Q: The target is a DUF7344 domain-containing protein from Haloferacaceae: MAAQGHSGTNRNRVQRVQDVLGDPRRRRVLRELADLPTEQVDFETLADRVAQTAPTDRERLASDLHHIHLPKLADLGVITYDAKHRTITHHTCRVADVLALASEALEHTR

The starting antibody Fv, numbered sequentially along each chain, is: VH: QVQLQQSRAELARPGASVKMSCKASGYDFTDHHMQWVKQRPGQALEWIGYINFGNGATKNNQKFKDKATLTADKSSSTAYMQLSSLTSDDSAVYYCARTDDRYGYWGQGTTLTVSS VL: DIVLTQSPAILSVTPGDSVSLSCRASQSVVRSLHWYQQRSHESPRLLITYASQLGSGIPSRFSGNGSGTDFTLNINSVETEDFGMYFCQQSADAPVTFGGGTKLEIK

A model of the two together, with the target as the first chain:
């Protein structure tokens, strides 16, 4: 039966989610993506929206988005980052799945 | 290949409701939004809102909040828009669209005529 | 709401002319500005996305430039199939909004 494989896989995935989404900057990126009227946005528009509430200057923020935050979110599967066309696609259903998994795992951490 | 096939033209009386459809061809539509757009003759396009096929989440232009209800059926890959309490101002061509990336997929439009 | 103002409203040209159409946004949309063509009785057709990226299958005589609030669609050597309406659209903020259009007509 595959029940035990499910439990182990979920714990590893929860740890990855906690590692990536434990950073408030990455959570802010997802919040800004959710507020957009379309599933896709260009890099500069996203950077400008995040910069409006960030304490970091625009140039450093853009560098961090490109090199750190967007790649980590893409590795989690919640976005697709096309660096060639400089566009980000938000996968809203995958975010909901990821958050539901994290909530279920918290019930099991006792 | 993505194709968006919309339902046939509708003729309605003031005060009625209509429900029009947009059938998407393709299996990977669960992560995509379907946009709805209104165009009155000789006027600019107006964004109505979108629905996400995968989870049914919607975002509506506040102007259409009480006019348009967006739903979707994942099993048939079909999005629906219901327009309520029709007036002559609702007479227009309505488009469904997926405007992500460089491809811009649009349905052929559904014409709604509201007359007494 | 972000207002997109297109000019001119009507542009009369002879095939072979090169033209520029303007779209100005009431606030910065950065590069989230897109151009569409709509011929009589047809659906909109994407020409340019994100200010300057050519849509799939669109002839290279079409080009776009600009960022922030001022955007231009260029058509080099207008062909007879190019006559019709041209709209800009922004996707930087909700609600999505469209310009009023420029009608490209034969002189």
């Amino acid at each position: 039966m595959a029940a035990q494989g499910h439990s182990g896989t979920n714990r590893n995935r929860v740890q990855r989610v906690q590692d990536v989404l434990g950073d408030p900057r990455r959570r802010r990126v997802l919040r800004e993506l959710a507020d957009l009227p379309t599933e896709q946005v260009d890099f500069e528009t996203l950077a400008d929206r995040v910069a409006q509430t960030a304490p970091t200057d625009r140039e450093r923020l853009a560098s961090d988005l490109h090199h750190i935050h967007l790649p980590k979110l893409a590795d989690l599967g919640v976005i697709t980052y096309d660096a060639k066309h400089r566009t980000i696609t938000h996968h809203t259903c995958r975010v909901a799945d990821v958050l539901a998994l994290a909530s279920e795992a918290l019930e099991h951490t006792r | 290949q993505v194709q968006l096939q919309q339902s046939r033209a509708e003729l309605a009386r003031p005060g009625a409701s209509v429900k029009m459809s947009c059938k998407a061809s393709g299996y990977d539509f669960t992560d995509h939004h379907m946009q709805w757009v209104k165009q009155r003759p000789g006027q600019a396009l107006e964004w109505i809102g979108y629905i996400n096929f995968g989870n049914g989440a919607t975002k509506n232009n506040q102007k259409f909040k009480d006019k348009a209800t967006l739903t979707a059926d994942k099993s048939s890959s079909t999005a629906y828009m219901q327009l309520s309490s029709l007036t002559s101002d609702d007479s227009a061509v309505y488009y469904c669209a997926r405007t992500d990336d460089r491809y811009g997929y649009w349905g052929q439009g559904t014409t709604l005529t509201v007359s007494s | 709401d972000i207002v997109l103002t297109q000019s001119p409203a009507i542009l009369s040209v002879t095939p072979g002319d090169s033209v520029s159409l303007s779209c100005r946004a009431s606030q910065s949309v950065v590069r989230s500005l897109h151009w569409y063509q709509q011929r009589s009785h047809e659906s909109p057709r994407l020409l340019i996305t994100y200010a300057s990226q050519l849509g799939s299958g669109i002839p290279s005589r079409f080009s776009g430039n600009g960022s922030g609030t001022d955007f231009t669609l260029n058509i080099n050597s207008v062909e007879t199939e190019d006559f019709g309406m041209y709209f800009c659209q922004q996707s930087a903020d909700a609600p999505v909004t469209f310009g009023g259009g420029t009608k490209l007509e034969i002189k």

A: All structures and binding effects here come from computation, not measurement.

Q: What does H:D31N do in CDR-H1?

A: It is predicted to be harmful. H:D31 forms a salt bridge with the target's R94, whereas neutral asparagine only grazes E39, H91, C93 and R94. This patch seems to prefer aspartate, so the parent stays.

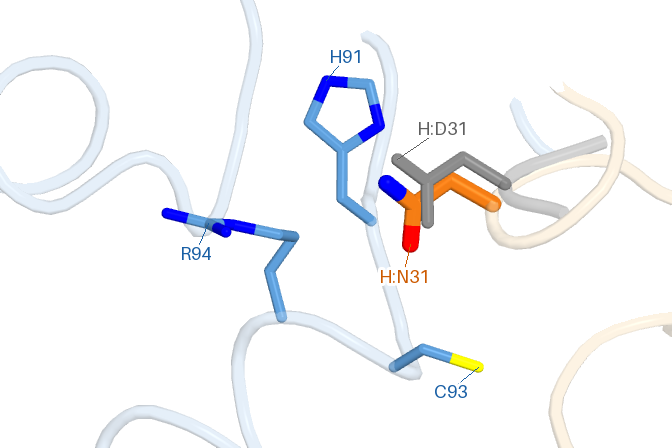
H:D31N near target H91, C93 and R94, with the old side chain gray, the new one orange and target residues blue. Each close-up shows one of several predicted models, with close polar atoms joined by dashes; the text follows the consensus of the predictions, so the two can differ.

Q: And L:S91Y in CDR-L3?

A: The mutant is a far poorer predicted binder. Serine lightly brushes P37 and T38 in a target loop, but tyrosine leaves no reliable binding pose. The ring is probably too large for the space.

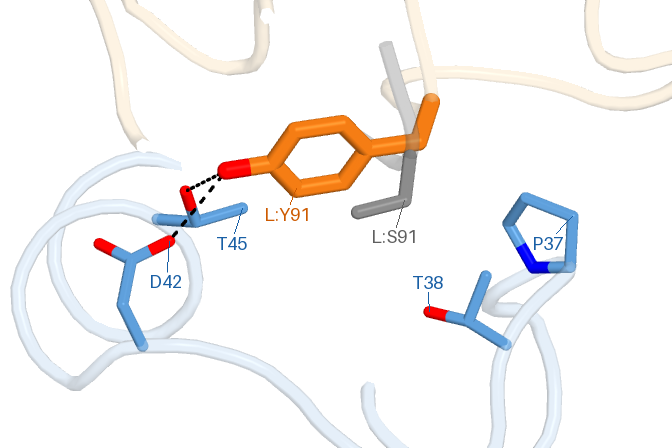
L:S91Y with target P37, T38, D42 and T45.

Q: How does L:S32Y fare in CDR-L1?

A: It comes out far behind in the prediction. The serine hydrogen-bonds to the target's D42 and T45, and with tyrosine the complex cannot be placed confidently. Both have a hydroxyl, but tyrosine presumably carries it too far out.

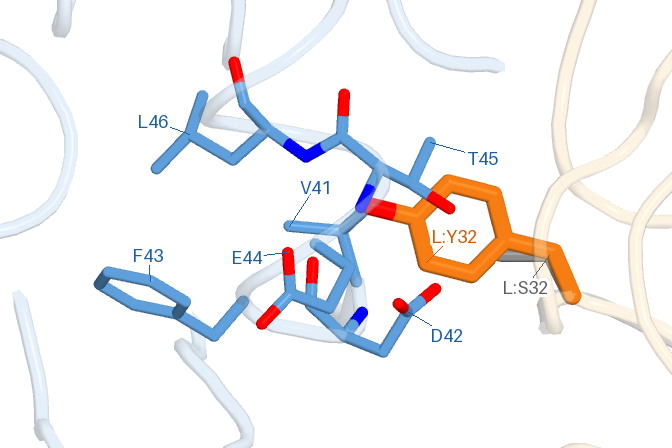
L:S32Y laid onto the parent's pose, with target V41 through L46.

Q: What about H:R102T in CDR-H3?

A: The modelled interface deteriorates. Arginine rests against the target's H85, while threonine, likely too short, makes no lasting contact. H:H33 gains a hydrogen bond to T92, but H:H32 loses its bond to E39 and L:V30 leaves D48.

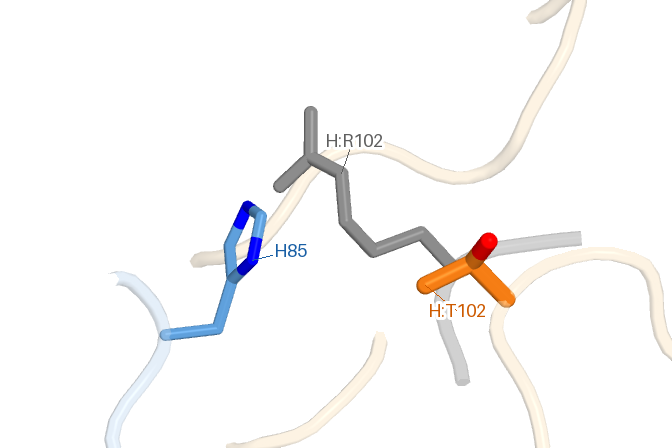
H:R102T with target H85.

Q: What happens with H:T30E/H:Y50F?

A: The pair is predicted to be harmless, with no gain, and the parent stays. In CDR-H1, threonine's faint touch on target C93 disappears with glutamate. In CDR-H2, phenylalanine lies against P37 just as tyrosine does, suggesting that this contact needs no hydroxyl.

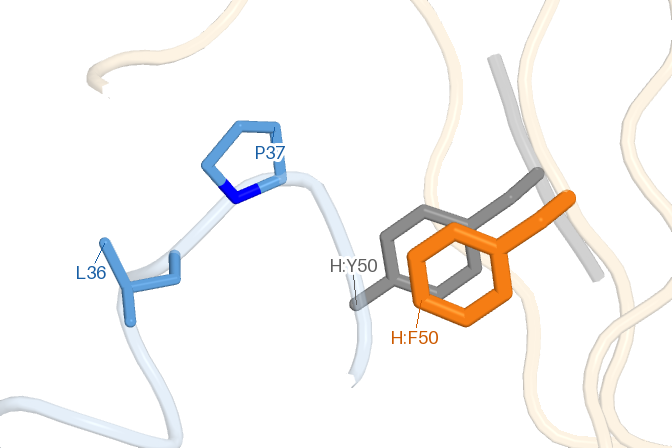
H:Y50F with target L36 and P37.

Q: What does L:S91V do?

A: The modelled interface improves, and this mutant becomes the parent. Valine settles against the target's T38, which serine only skims, so a small branched side chain seems to fill the gap. Elsewhere, H:D31 trades its R94 salt bridge for contact with H91 and C93, including a hydrogen bond to the C93 backbone.

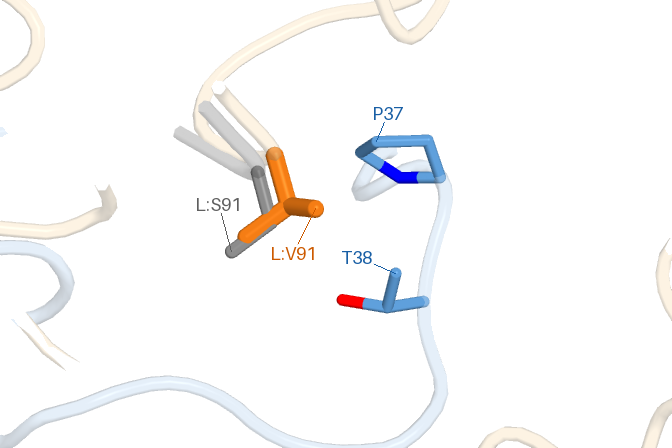
L:S91V with target P37 and T38.

Q: And H:K59Y in CDR-H2?

A: This one is a poorer predicted binder. Lysine hydrogen-bonds to the backbone of target D35 at the end of a helix, while tyrosine finds no stable partner. A flexible, positive side chain probably suits that spot better than a rigid ring.

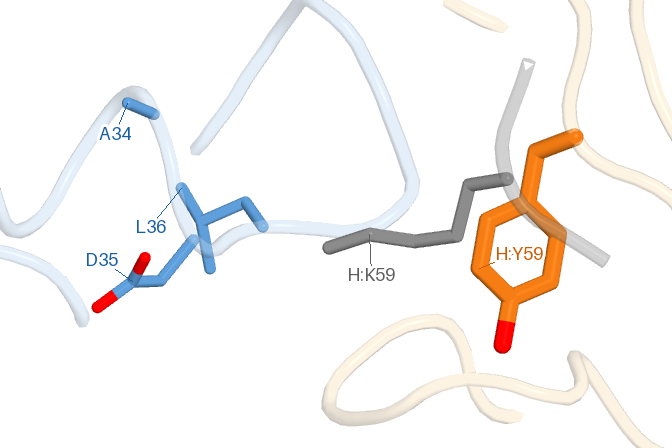
H:K59Y with target A34, D35 and L36.

Q: How does H:Y50Q/L:S32T compare?

A: It falls far behind in the prediction. Glutamine keeps the contact with target P37 and adds a hydrogen bond to its backbone, while threonine keeps serine's bonds to D42 and T45. H:H33 and H:K59 gain hydrogen bonds too, but L:V30 and L:R31 lose contacts with the helix carrying E44, T45 and D48. This mutant alone cannot show which substitution is responsible.

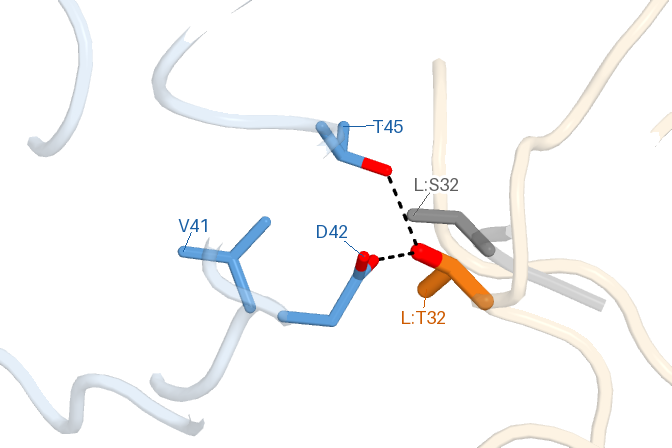
L:S32T with target V41, D42 and T45.

Q: What about L:Y50V in CDR-L2?

A: It is predicted to be very harmful. Tyrosine covers the target's strand residues Q40, V41, D42 and T87 and hydrogen-bonds to the backbone of Q40 and V41. Valine yields no dependable pose, probably because it cannot span that surface.

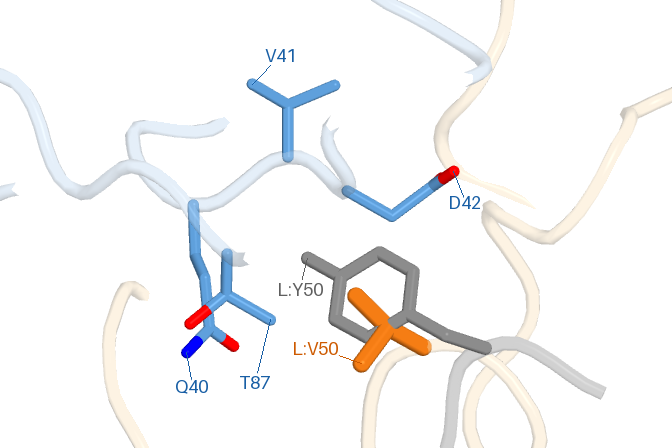
L:Y50V with target Q40, V41, D42 and T87.

Q: Does L:V91T change anything?

A: The prediction is about level, so valine stays. Threonine sits against target T38 in the same way, although L:R31 loses contact with E44. The two side chains have similar shapes, suggesting that size matters more here than polarity.

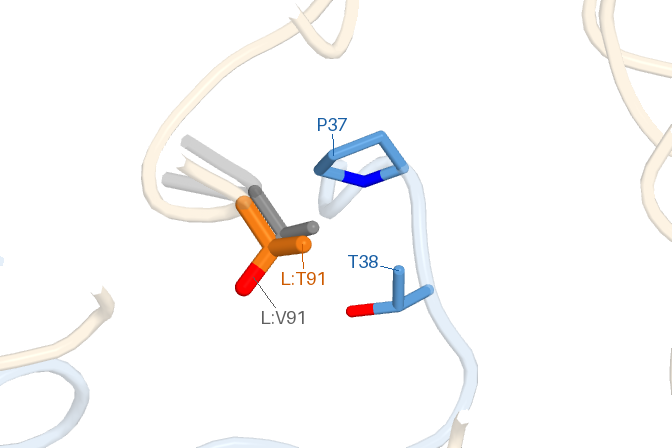
L:V91T with target P37 and T38.

Q: What does L:S32T do alone?

A: The modelled interface deteriorates sharply. The hydrogen bonds to target D42 and T45 survive, and L:R31 gains a salt bridge with D42, but H:D31 loses its hold on C93 and H:H32 its packing against E39. The local contacts don't explain so large a drop; perhaps the extra methyl shifts the whole Fv. This substitution could account for the result with H:Y50Q/L:S32T.

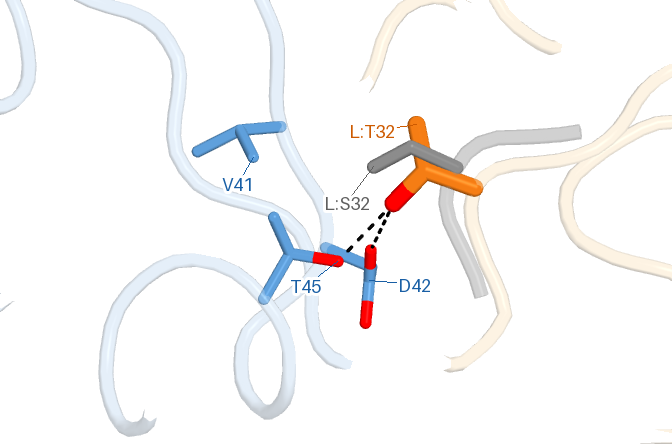
L:S32T with target V41, D42 and T45.

Q: And H:D31N on the current parent?

A: It again comes out behind in the prediction. Aspartate now lies against target H91 and C93 and bonds to the C93 backbone, while asparagine merely brushes E39. Since this parent lacks the R94 salt bridge, the preference for aspartate appears to go beyond that pairing.

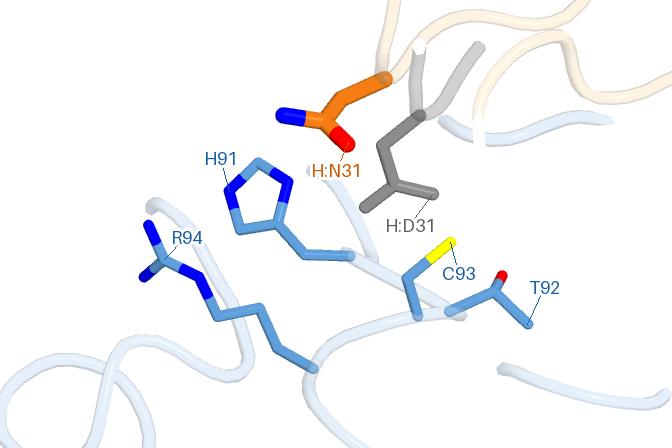
H:D31N with target H91, T92, C93 and R94.

Q: What about H:D100H in CDR-H3?

A: It is predicted to be helpful and is carried forward. Aspartate makes only glancing contact with the target's E39 and Q40, whereas histidine hydrogen-bonds to E39 and leans on T89. Replacing a negative charge beside a glutamate with a hydrogen-bond donor plausibly explains the gain. It comes even though H:D101 approaches the like-charged D82 and L:Y50 loses its bond to V41.

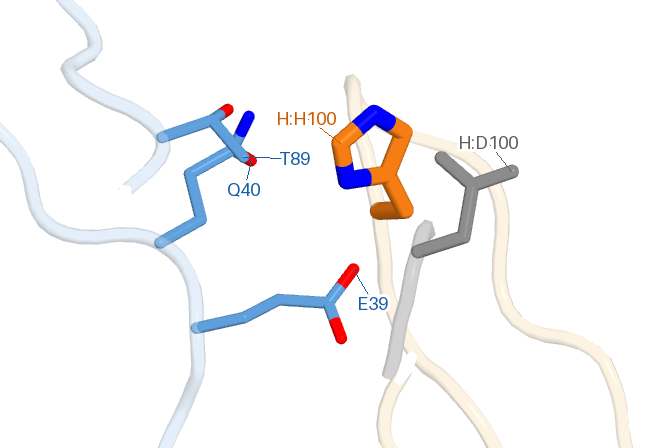
H:D100H with target E39, Q40 and T89.

Q: How does L:V96E fare in CDR-L3?

A: The mutant is a much poorer predicted binder. Valine presses against target P37, and glutamate leaves no credible pose. Burying a charge against a nonpolar proline ring is likely costly.

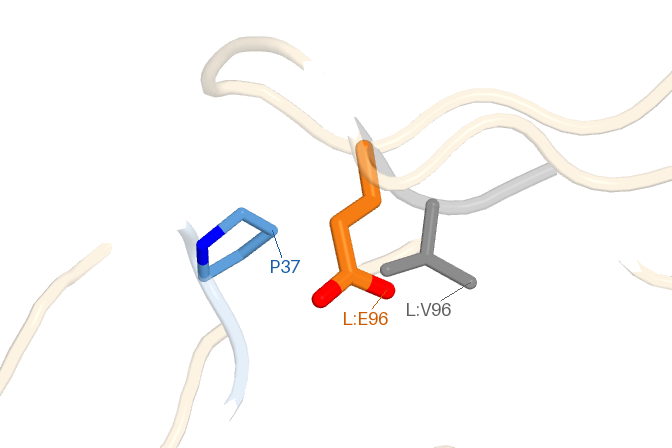
L:V96E with target P37.

Q: And L:S32R/L:Y50I?

A: Together they are predicted to be severely harmful. In the parent, serine bonds to target T45 and tyrosine spreads over Q40, V41, D42 and T87; the mutant has no trustworthy pose. Either could be responsible, since enlarging L:S32 and removing the L:Y50 ring each fare badly alone.

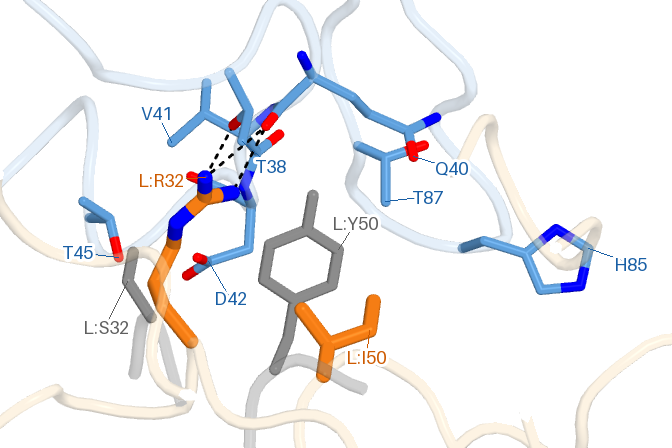
L:S32R/L:Y50I with target T38, Q40, V41, D42, T45, H85 and T87.

Q: What does H:R98Y/L:V30A do?

A: The pair comes out ahead in the prediction and joins the parent. At the base of CDR-H3, tyrosine replaces arginine's salt bridge to target E39 with a hydrogen bond. In CDR-L1, alanine still touches E44 and T45 but no longer D48. The backbones of L:V29 and L:S32 gain bonds to T45 and D42, perhaps because the loop sits closer. H:H33 also reaches T38, H:K59 loses its D35 hydrogen bond, and H:D101 leaves D82. Neither substitution can be credited separately.

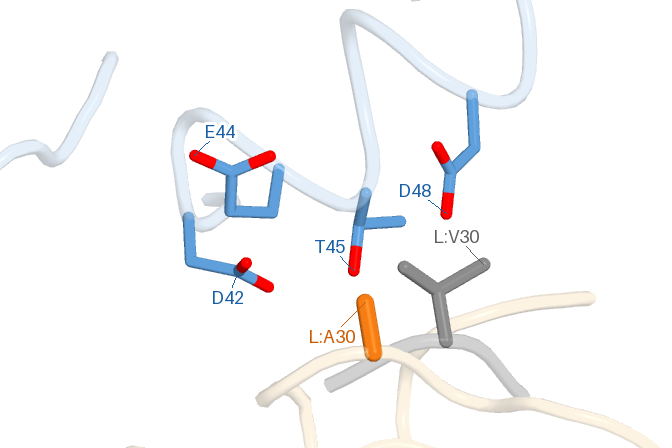
L:V30A with target D42, E44, T45 and D48.

Q: What about L:Y50F?

A: The modelled interface holds roughly steady, and tyrosine is retained. Phenylalanine covers the same target residues, Q40, V41, D42 and T87, without the hydrogen bonds to Q40. Nearby contacts shuffle, with H:H100 moving from T89 to Q40 and L:Q53 touching H85 instead of bonding to it. Given the result with valine, the ring seems to matter more than the hydroxyl.

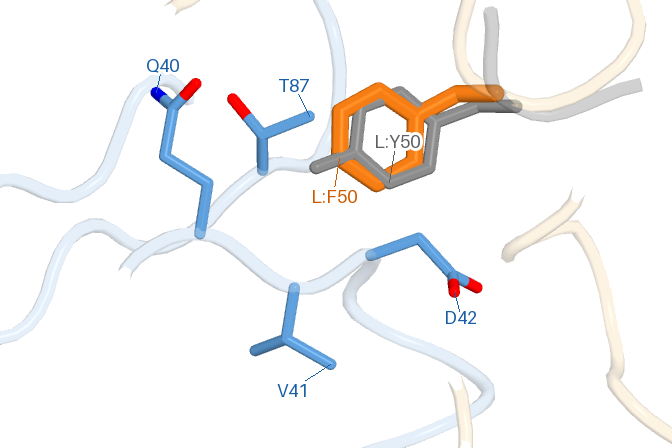
L:Y50F with target Q40, V41, D42 and T87.

Q: Which design is best overall?

A: The one carrying H:R98Y/H:D100H/L:V30A/L:S91V, a far better predicted binder than the start, with a confidently modelled interface: VH: QVQLQQSRAELARPGASVKMSCKASGYDFTDHHMQWVKQRPGQALEWIGYINFGNGATKNNQKFKDKATLTADKSSSTAYMQLSSLTSDDSAVYYCAYTHDRYGYWGQGTTLTVSS VL: DIVLTQSPAILSVTPGDSVSLSCRASQSVARSLHWYQQRSHESPRLLITYASQLGSGIPSRFSGNGSGTDFTLNINSVETEDFGMYFCQQVADAPVTFGGGTKLEIK

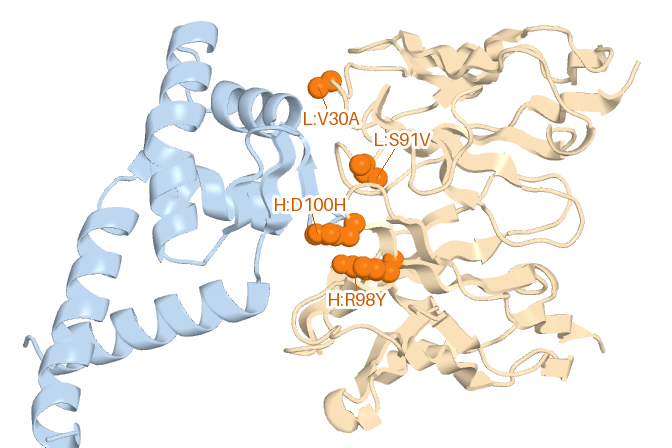
The final complex, with the target pale blue, the binder pale orange and side chains that differ from the start as orange spheres.

Q: What does this target want from a binder?

A: The predictions favor enclosing its P37–E39 loop. P37 takes aromatic and small nonpolar neighbors in H:W47, H:Y50, L:A94 and L:V96, and T38 suits valine or threonine at L:91. E39 draws hydrogen bonds from H:H32, H:H33, H:Y98 and H:H100.

Along the adjoining strand and helix, they favor an aromatic ring at L:50 and serine at L:32, with alanine at L:30 supported only together with H:Y98. Around the edges, they favor aspartate at H:31 by C93, lysine at H:59 by D35 and arginine at H:102. The salt bridge from L:D93 to R49 appears in both the starting and final models but is untested.

They disfavor a bulky ring at L:91, even one extra methyl at L:32, loss of the L:50 ring, a charge at L:96 against P37, and an acid at H:100 beside E39.